# Editing a minibinder against a bacterial four-helix bundle protein

The starting design was a helical minibinder of 94 residues, set against a bacterial four-helix bundle protein.

Target: MEAAVTSIDQNIAEGKGRQYRKEFIQFLYIAEGSLFEVLTLTKIFMRRRLLKEQEAAEIRKKAEVIDRKLHGLINSLRNRSKN

Starting design: SIEKQFKFLLKLFPNDKEIQKILKKYQKKIKKTKDPEKKIKLALKGIIKIMKILKKNGNENFLYVVAGFIAIILKETPDEKLMPKYFKKIYKIL

Predicted starting complex, target first:
Amino acid sequence: MEAAVTSIDQNIAEGKGRQYRKEFIQFLYIAEGSLFEVLTLTKIFMRRRLLKEQEAAEIRKKAEVIDRKLHGLINSLRNRSKN
Amino acid sequence: SIEKQFKFLLKLFPNDKEIQKILKKYQKKIKKTKDPEKKIKLALKGIIKIMKILKKNGNENFLYVVAGFIAIILKETPDEKLMPKYFKKIYKIL
């Protein structure tokens, strides 16, 4: 996680600084919330036979991994911005 | 909005010329398009291309961040015909 945070800081902070870091964190919160809505839609897609049960289970598993990664990234970026 | 997401994506990869070229190409196409469904298709197509580059280069943390942006774009349209198709595509990349 620290290596990934450093890489993100290098990609964001070149010429832009602390304000873009705050905007990026806000965007990550929005993305996390939208991800939960996607999980709700997966159940609807199964009922309408737009997704097979196995496909929906795999999407849910991947979404849970993404959520944990986003949450950890948000926390790491917030802690580093306290400098 | 889709335009706002692309502006953030451009800021996220300021030094990646390949990703910058793709984002600017699709941003231009989206600006010219009036049909909201076509805008969403173009946005998702561009983001999926970026995800493939990030996967190939081993940039997993950025891959997960970009996947989150897809969720935001899909939320802006409740077109249930498009969502299952793009969920499957995103899953295959991850």
């Amino acid at each position: 996680m620290e290596a990934a945070v450093t890489s993100i800081d290098q990609n964001i902070a070149e010429g832009k600084g602390r304000q873009y870091r705050k905007e990026f964190i806000q965007f990550l919160y929005i993305a996390e919330g939208s991800l939960f809505e996607v999980l709700t839609l997966t159940k609807i897609f199964m009922r309408r036979r737009l997704l097979k049960e196995q496909e929906a289970a795999e999407i849910r598993k991947k979404a849970e991994v993404i959520d944990r990664k986003l949450h950890g990234l948000i926390n790491s970026l917030r802690n580093r911005s306290k400098n | 909005s889709i335009e706002k997401q692309f502006k953030f994506l451009l800021k996220l990869f300021p030094n990646d010329k390949e990703i910058q070229k793709i984002l600017k190409k699709y941003q231009k196409k989206i600006k010219k398009t009036k049909d909201p469904e076509k805008k969403i298709k173009l946005a998702l197509k561009g983001i999926i291309k970026i995800m493939k580059i990030l996967k190939k280069n081993g940039n997993e943390n950025f891959l997960y961040v970009v996947a989150g942006f897809i969720a935001i774009i899909l939320k802006e349209t409740p077109d249930e015909k498009l969502m299952p198709k793009y969920f499957k595509k995103i899953y295959k990349i991850l």

Binder helix 1 lay against target E23, F24 and F27. Helix 4 ran across the bundle, touching target F27, S34, E37 and I66, while helix 5 covered target V38, L41, F45, L51 and I59. All structures and binding outcomes here were predicted by computer, not measured. Each mutant was made from the incumbent, the best design up to that point.

## K11E + K75V + E80P

This mutant was predicted to bind better and became the incumbent. The edits removed salt bridges to target E23, E37 and R48, respectively. V75 packed against target S34 and E37, while E11 and P80 only grazed the target. Those bridges appeared dispensable, perhaps because exposed charges are already well satisfied by water.

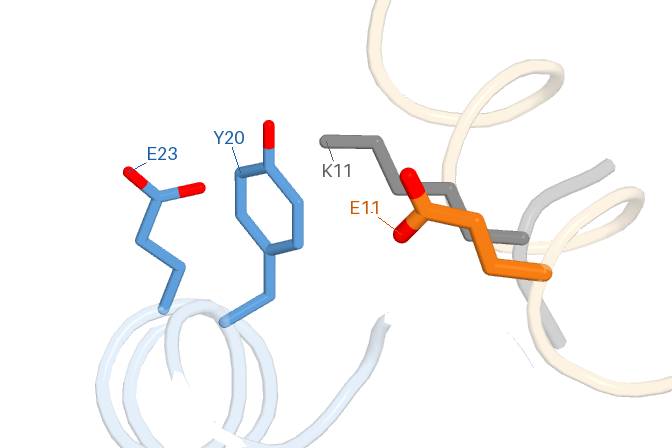
K11E near target Y20 and E23, with the old side chain gray, the new one orange and target residues blue. Dashes in these pictures mark polar contacts in a single prediction; the discussion ignores those that don't recur across predictions.

## A67R + P84I

Predicted binding was far worse, and the incumbent stayed. Binder A67 had touched target I66, and P84 target F45 and L51, but the mutant could not be placed reliably. Either larger side chain may have crowded the interface.

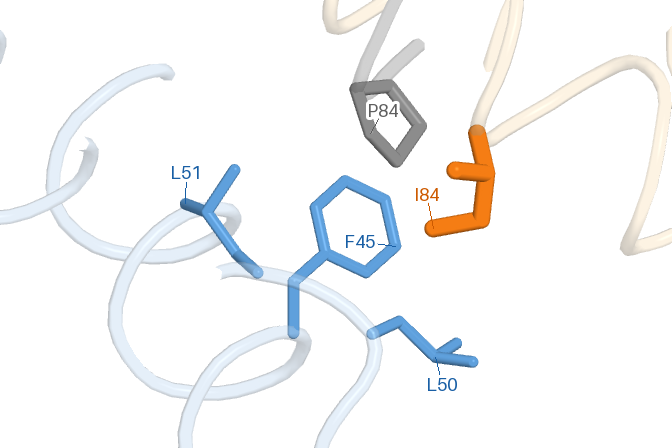
P84I beside target F45, L50 and L51.

## L12P + Y64A

The pair ranked far lower and was dropped. Binder L12 had rested on target F24, and Y64 on target V65, I66 and K69; the new binding position was uncertain. Proline lacks a backbone hydrogen-bond donor and may have disrupted helix 1.

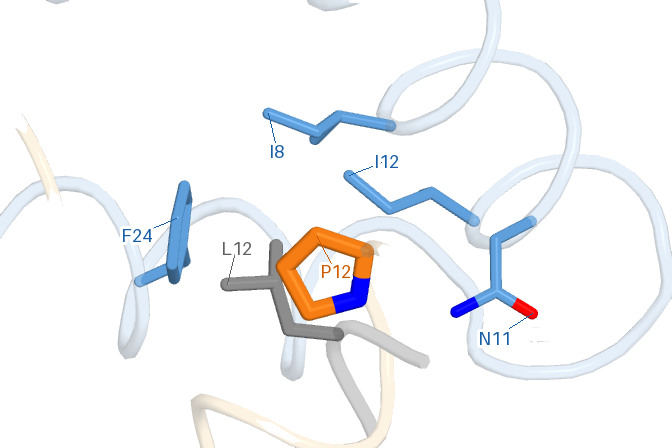
L12P with target I8, N11, I12 and F24.

## F62Y + P80L

This was a far poorer predicted binder, and it was discarded. Binder F62 had only brushed target S7, and P80 target F45. No dependable arrangement emerged for the mutant, and such light contacts did not explain why.

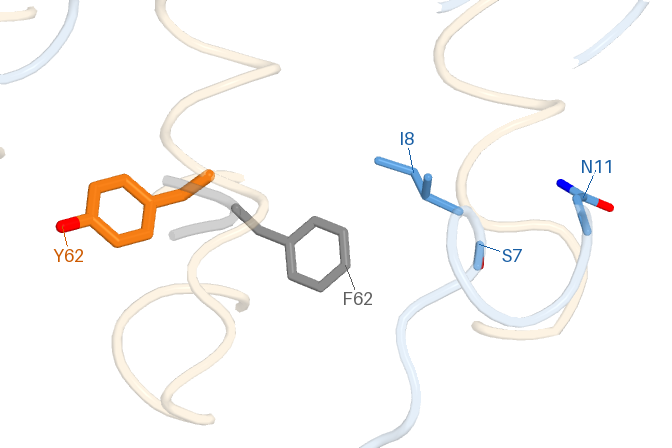
F62Y near target S7, I8 and N11.

## P84A + F87L

These edits were predicted to strengthen binding and were carried forward. Binder A84 stayed on target F45 and exchanged L51 for L50. L87 kept the phenylalanine's contacts with target V38 and I59 and added F45. Smaller nonpolar side chains may have seated helix 5 better, though neither edit was tested alone.

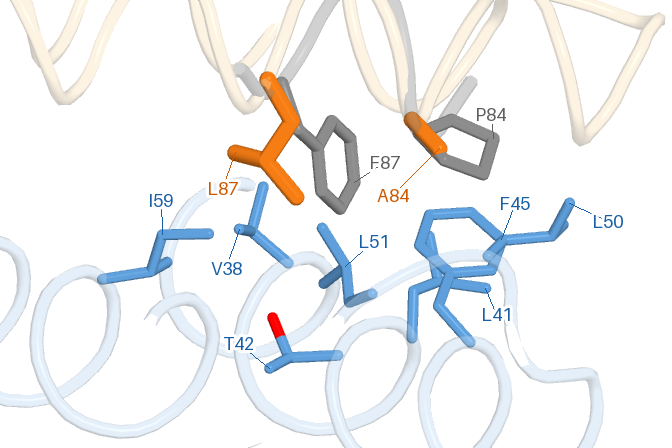
P84A and F87L facing target V38, L41, F45, L50, L51 and I59.

## Q5M + F8V

The mutant ranked higher and replaced the incumbent. Binder M5 lay on target F27, as glutamine had, but was more hydrophobic. V8 gave up target E23 while keeping Y20, F24 and F27, and both V8 and binder L12 gained backbone hydrogen bonds with target Y20. Less bulk plausibly let helix 1 approach this aromatic patch more closely.

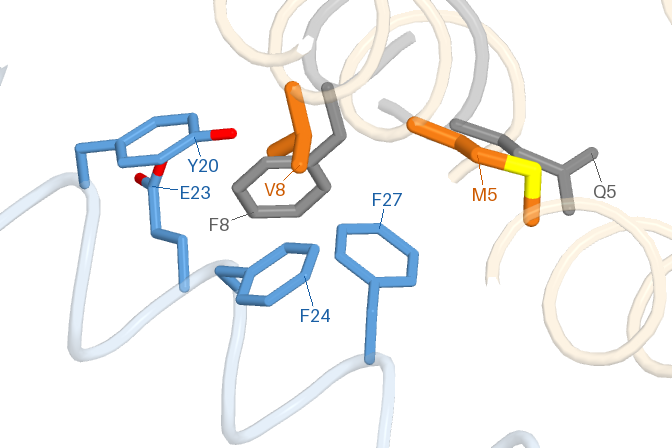
Q5M and F8V against target Y20, E23, F24 and F27.

## M83K + Y91F

Predicted binding was about the same, so the incumbent remained. Binder K83 packed on target L41 and F45 like methionine, presumably through its hydrocarbon stem. F91 traded target I66 for V38 and retained the backbone hydrogen bond with target K62, suggesting that the tyrosine hydroxyl was unnecessary.

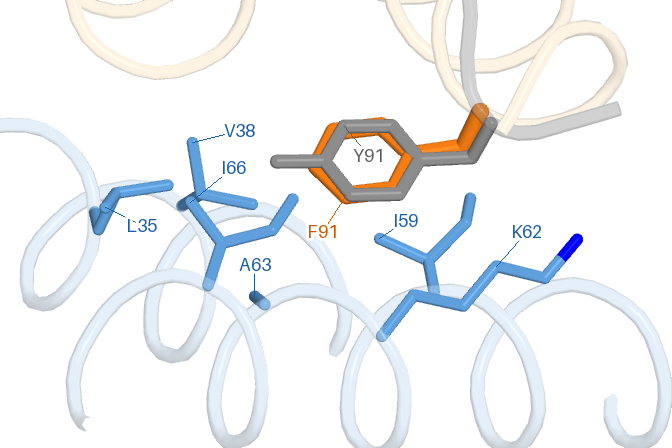
Y91F among target V38, I59, K62, A63 and I66.

## K81W + A84E

The mutant was predicted to bind far worse and was set aside. Binder K81 had skimmed target L50, whereas W81 found no lasting partner. E84 touched target F45 and L50 as alanine had, but putting a carboxylate against these nonpolar residues probably carried a cost.

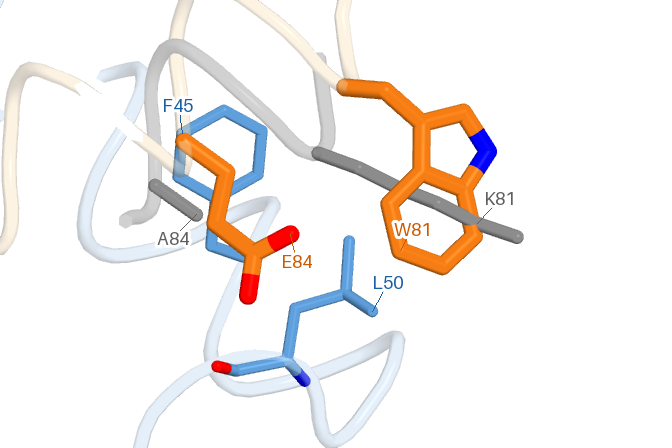
K81W and A84E near target F45 and L50.

## M83R + L94Q

This combination ranked far lower and was not kept. Binder R83 preserved the contacts with target L41 and F45, while position 94 moved from target K62 to I66. Since lysine had been tolerated at 83, a polar amide against isoleucine was a plausible cause, though arginine could not be excluded.

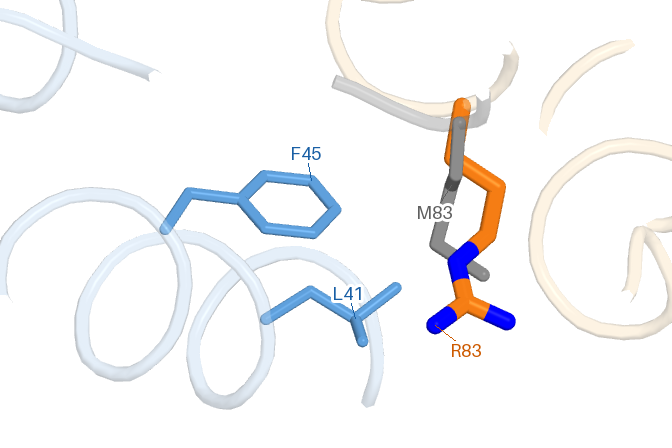
M83R beside target L41 and F45.

## Y64A + M83K

The ranking hardly moved, and the incumbent stood. Binder A64 lost target V65 and I66 but kept K69, and K83 again covered target L41 and F45. Tolerance of Y64A here pointed to L12P as the likelier cause of the earlier drop.

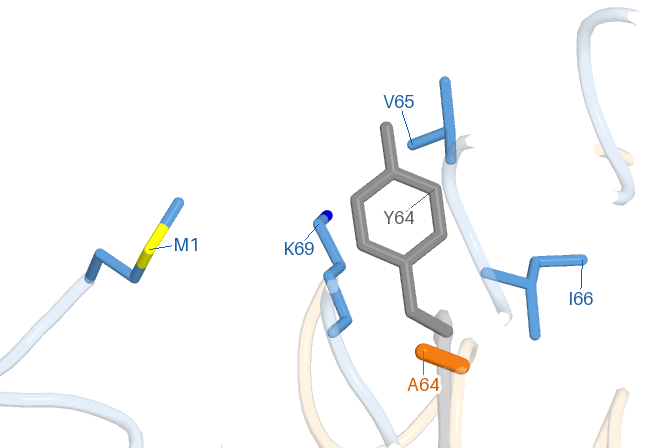
Y64A with target V65, I66 and K69.

## F69L + L94A

The mutant was a comparable predicted binder and was not adopted. Binder L69 kept target F27 but lost F24. A94 replaced packing on target K62 with a backbone hydrogen bond to it. Smaller nonpolar residues seemed acceptable at both positions.

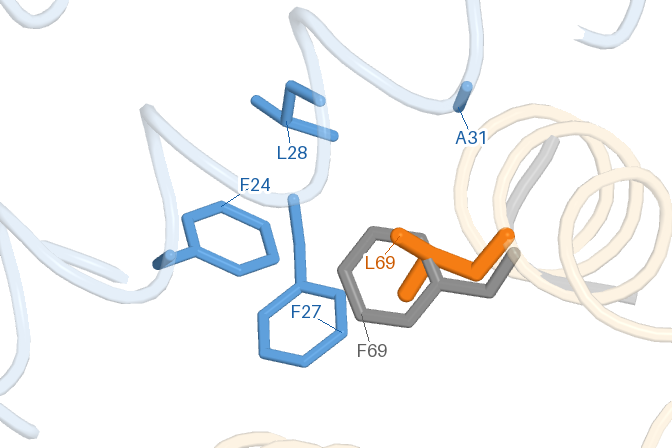
F69L facing target F24, F27, L28 and A31.

## Y64S + V65L + A71L

These edits were predicted to weaken binding greatly and were rejected. Binder S64 lost target V65 and I66 but hydrogen-bonded to K69. Binder L65 extended from target F24 to L73, and L71 from target L35 to V38. Meanwhile, helix 1 lost its backbone hydrogen bonds with target Y20, suggesting that the added bulk shifted the binder.

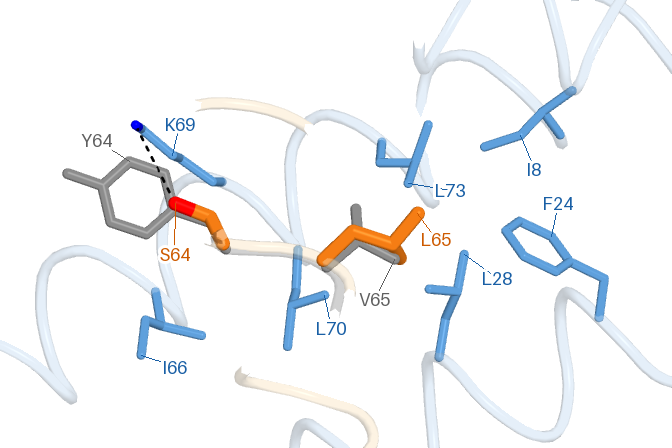
Y64S and V65L near target F24, I66, K69 and L73.

## E76Q + L94V

This mutant was a better predicted binder and became the incumbent. Binder position 76 had no persistent target contact before or after. V94 packed on target I66, whereas leucine had touched K62. That hydrophobic pairing may have helped, although removing the charge at 76 could also have contributed.

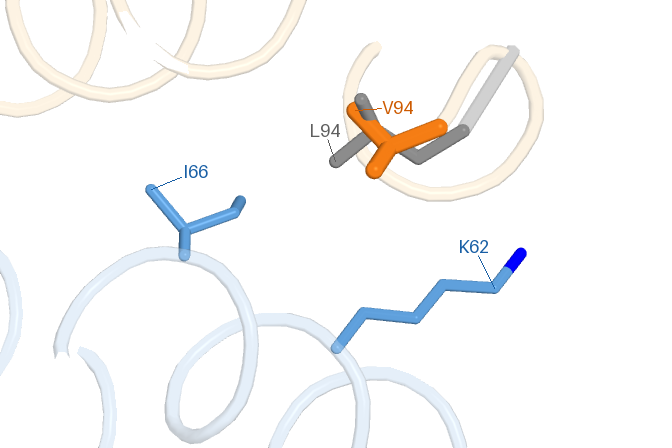
L94V with target K62 and I66.

## Y64A + L74A

Predicted binding was essentially unchanged, and neither edit was retained. Binder A64 again kept only target K69, and position 74 stayed off the interface. The ring at 64 once more appeared expendable.

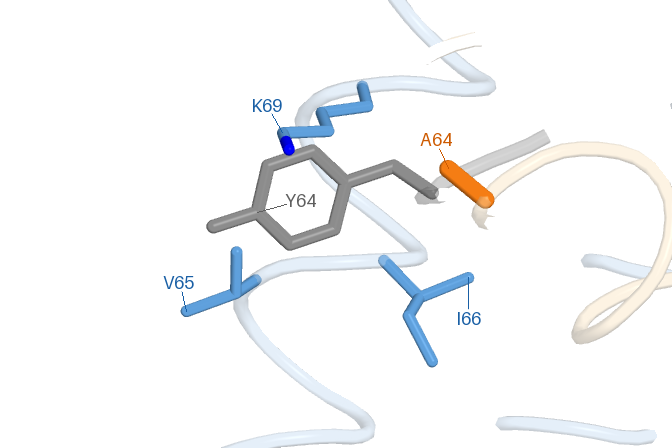
Y64A beside target V65, I66 and K69.

## S1Y + K88L

The mutant was predicted to bind worse, leaving the incumbent in place. Binder S1 had grazed target F27, while Y1 packed on I30. L88 kept target L51 and E55, but losing a positive charge beside that glutamate may have outweighed the new contact.

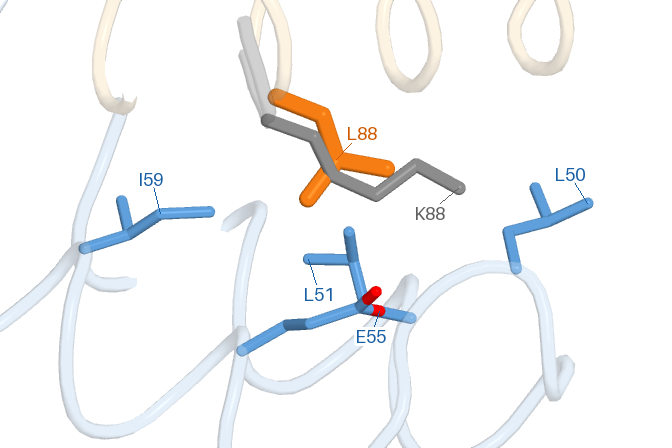
K88L near target L50, L51, E55 and I59.

## L87I + K92Q

The pair ranked about level with the incumbent, which was kept. Binder I87 held target F45 and I59 but lost V38, and Q92 brushed target K62 as lysine had. Either leucine or isoleucine apparently suited this hydrophobic patch.

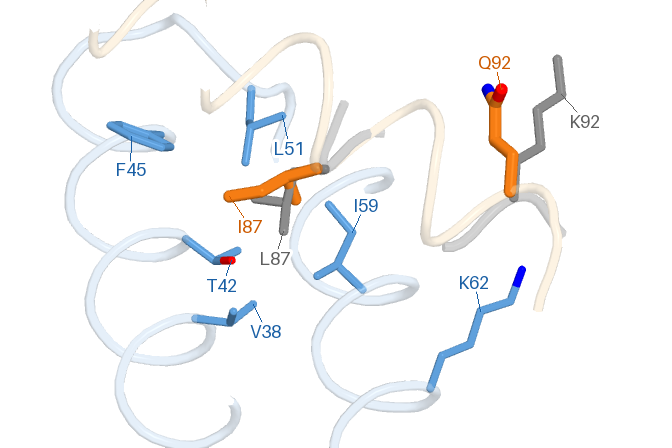
L87I and K92Q with target V38, F45, I59 and K62.

## A71V + M83E

This was a poorer predicted binder and went no further. Binder V71 added target S34 to alanine's L35 contact, and E83 stayed on target L41 and F45. As in the A71L mutant, the backbone hydrogen bonds with target Y20 disappeared. Crowding at 71 fitted both results, but an acid against nonpolar residues may also have hurt.

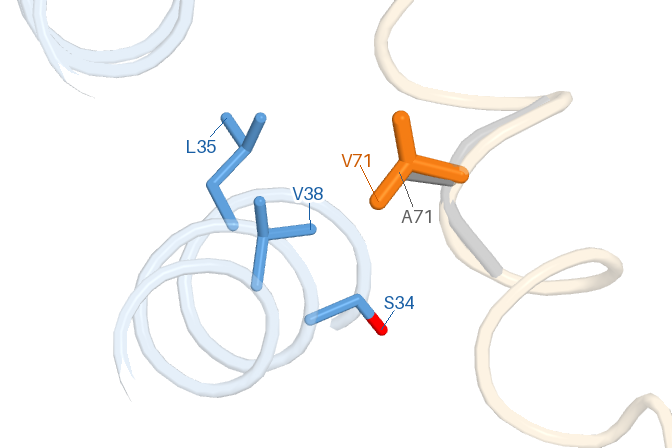
A71V facing target S34, L35 and V38.

## G68V + V94T

The mutant ranked far lower and was abandoned. Binder G68 had lightly touched target A31, I66 and L70; valine pressed on them all, while binder A67 and A71 lost their previous partners. T94 left target I66 and only skimmed K62. Valine may have wedged the helices apart, and threonine was a second polar residue at 94 to accompany a large drop.

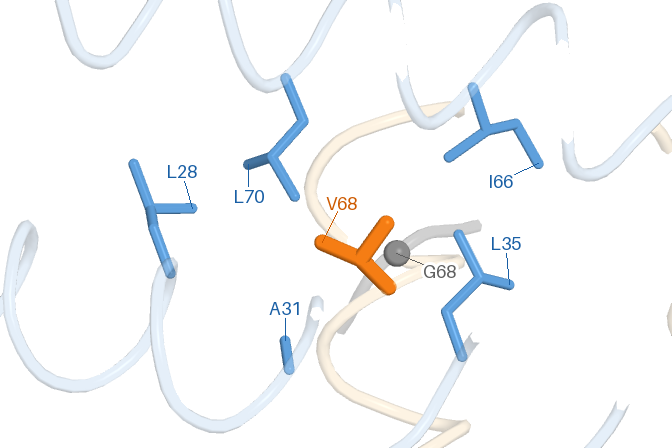
G68V among target A31, I66 and L70.

## M83K + Y86Q + Y91F

These edits left predicted binding about the same and were not carried forward. Binder K83 and F91 reproduced the contacts of methionine and tyrosine, including the backbone hydrogen bond with target K62. Position 86 had no stable target partner either way.

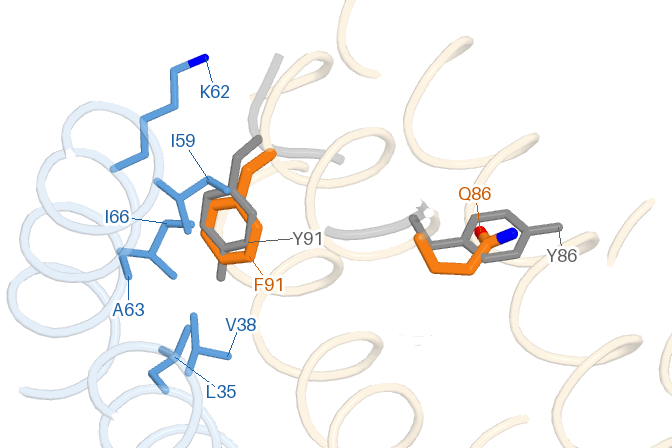
Y86Q and Y91F, with target V38, I59, K62, A63 and I66.

## The final design and what the target favors

The best design was the E76Q + L94V mutant, carrying Q5M + F8V + K11E + K75V + E76Q + E80P + P84A + F87L + V94 in place of leucine. It was predicted to bind far better than the start, with a confidently modelled interface.

Final design: SIEKMFKVLLELFPNDKEIQKILKKYQKKIKKTKDPEKKIKLALKGIIKIMKILKKNGNENFLYVVAGFIAIILVQTPDPKLMAKYLKKIYKIV

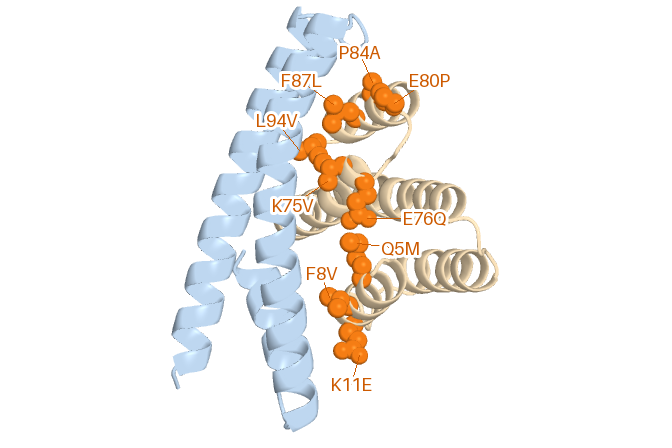
The final complex, with the target pale blue, the binder pale orange and side chains changed from the start as orange spheres.

The predictions favored close nonpolar packing over the original salt bridges to target E23, E37 and R48. Target Y20, F24 and F27 were best served by binder M5, a compact V8 and L12, supported by a hydrophobic residue at 69. Target V38, F45 and I59 suited alanine at binder 84, leucine or isoleucine at 87, and either tyrosine or phenylalanine at 91. Methionine or lysine could cover target L41 from binder 83. Valine at binder 94 was favored against target I66, as was lysine at 88 beside target E55.

Because edits came in groups, the cautions remained inferences. The predictions favored keeping binder G68 and A71 small, and avoiding proline at 12, acids at 83 and 84, and polar side chains at 94. Extra contacts from larger residues did not by themselves make a better predicted binder.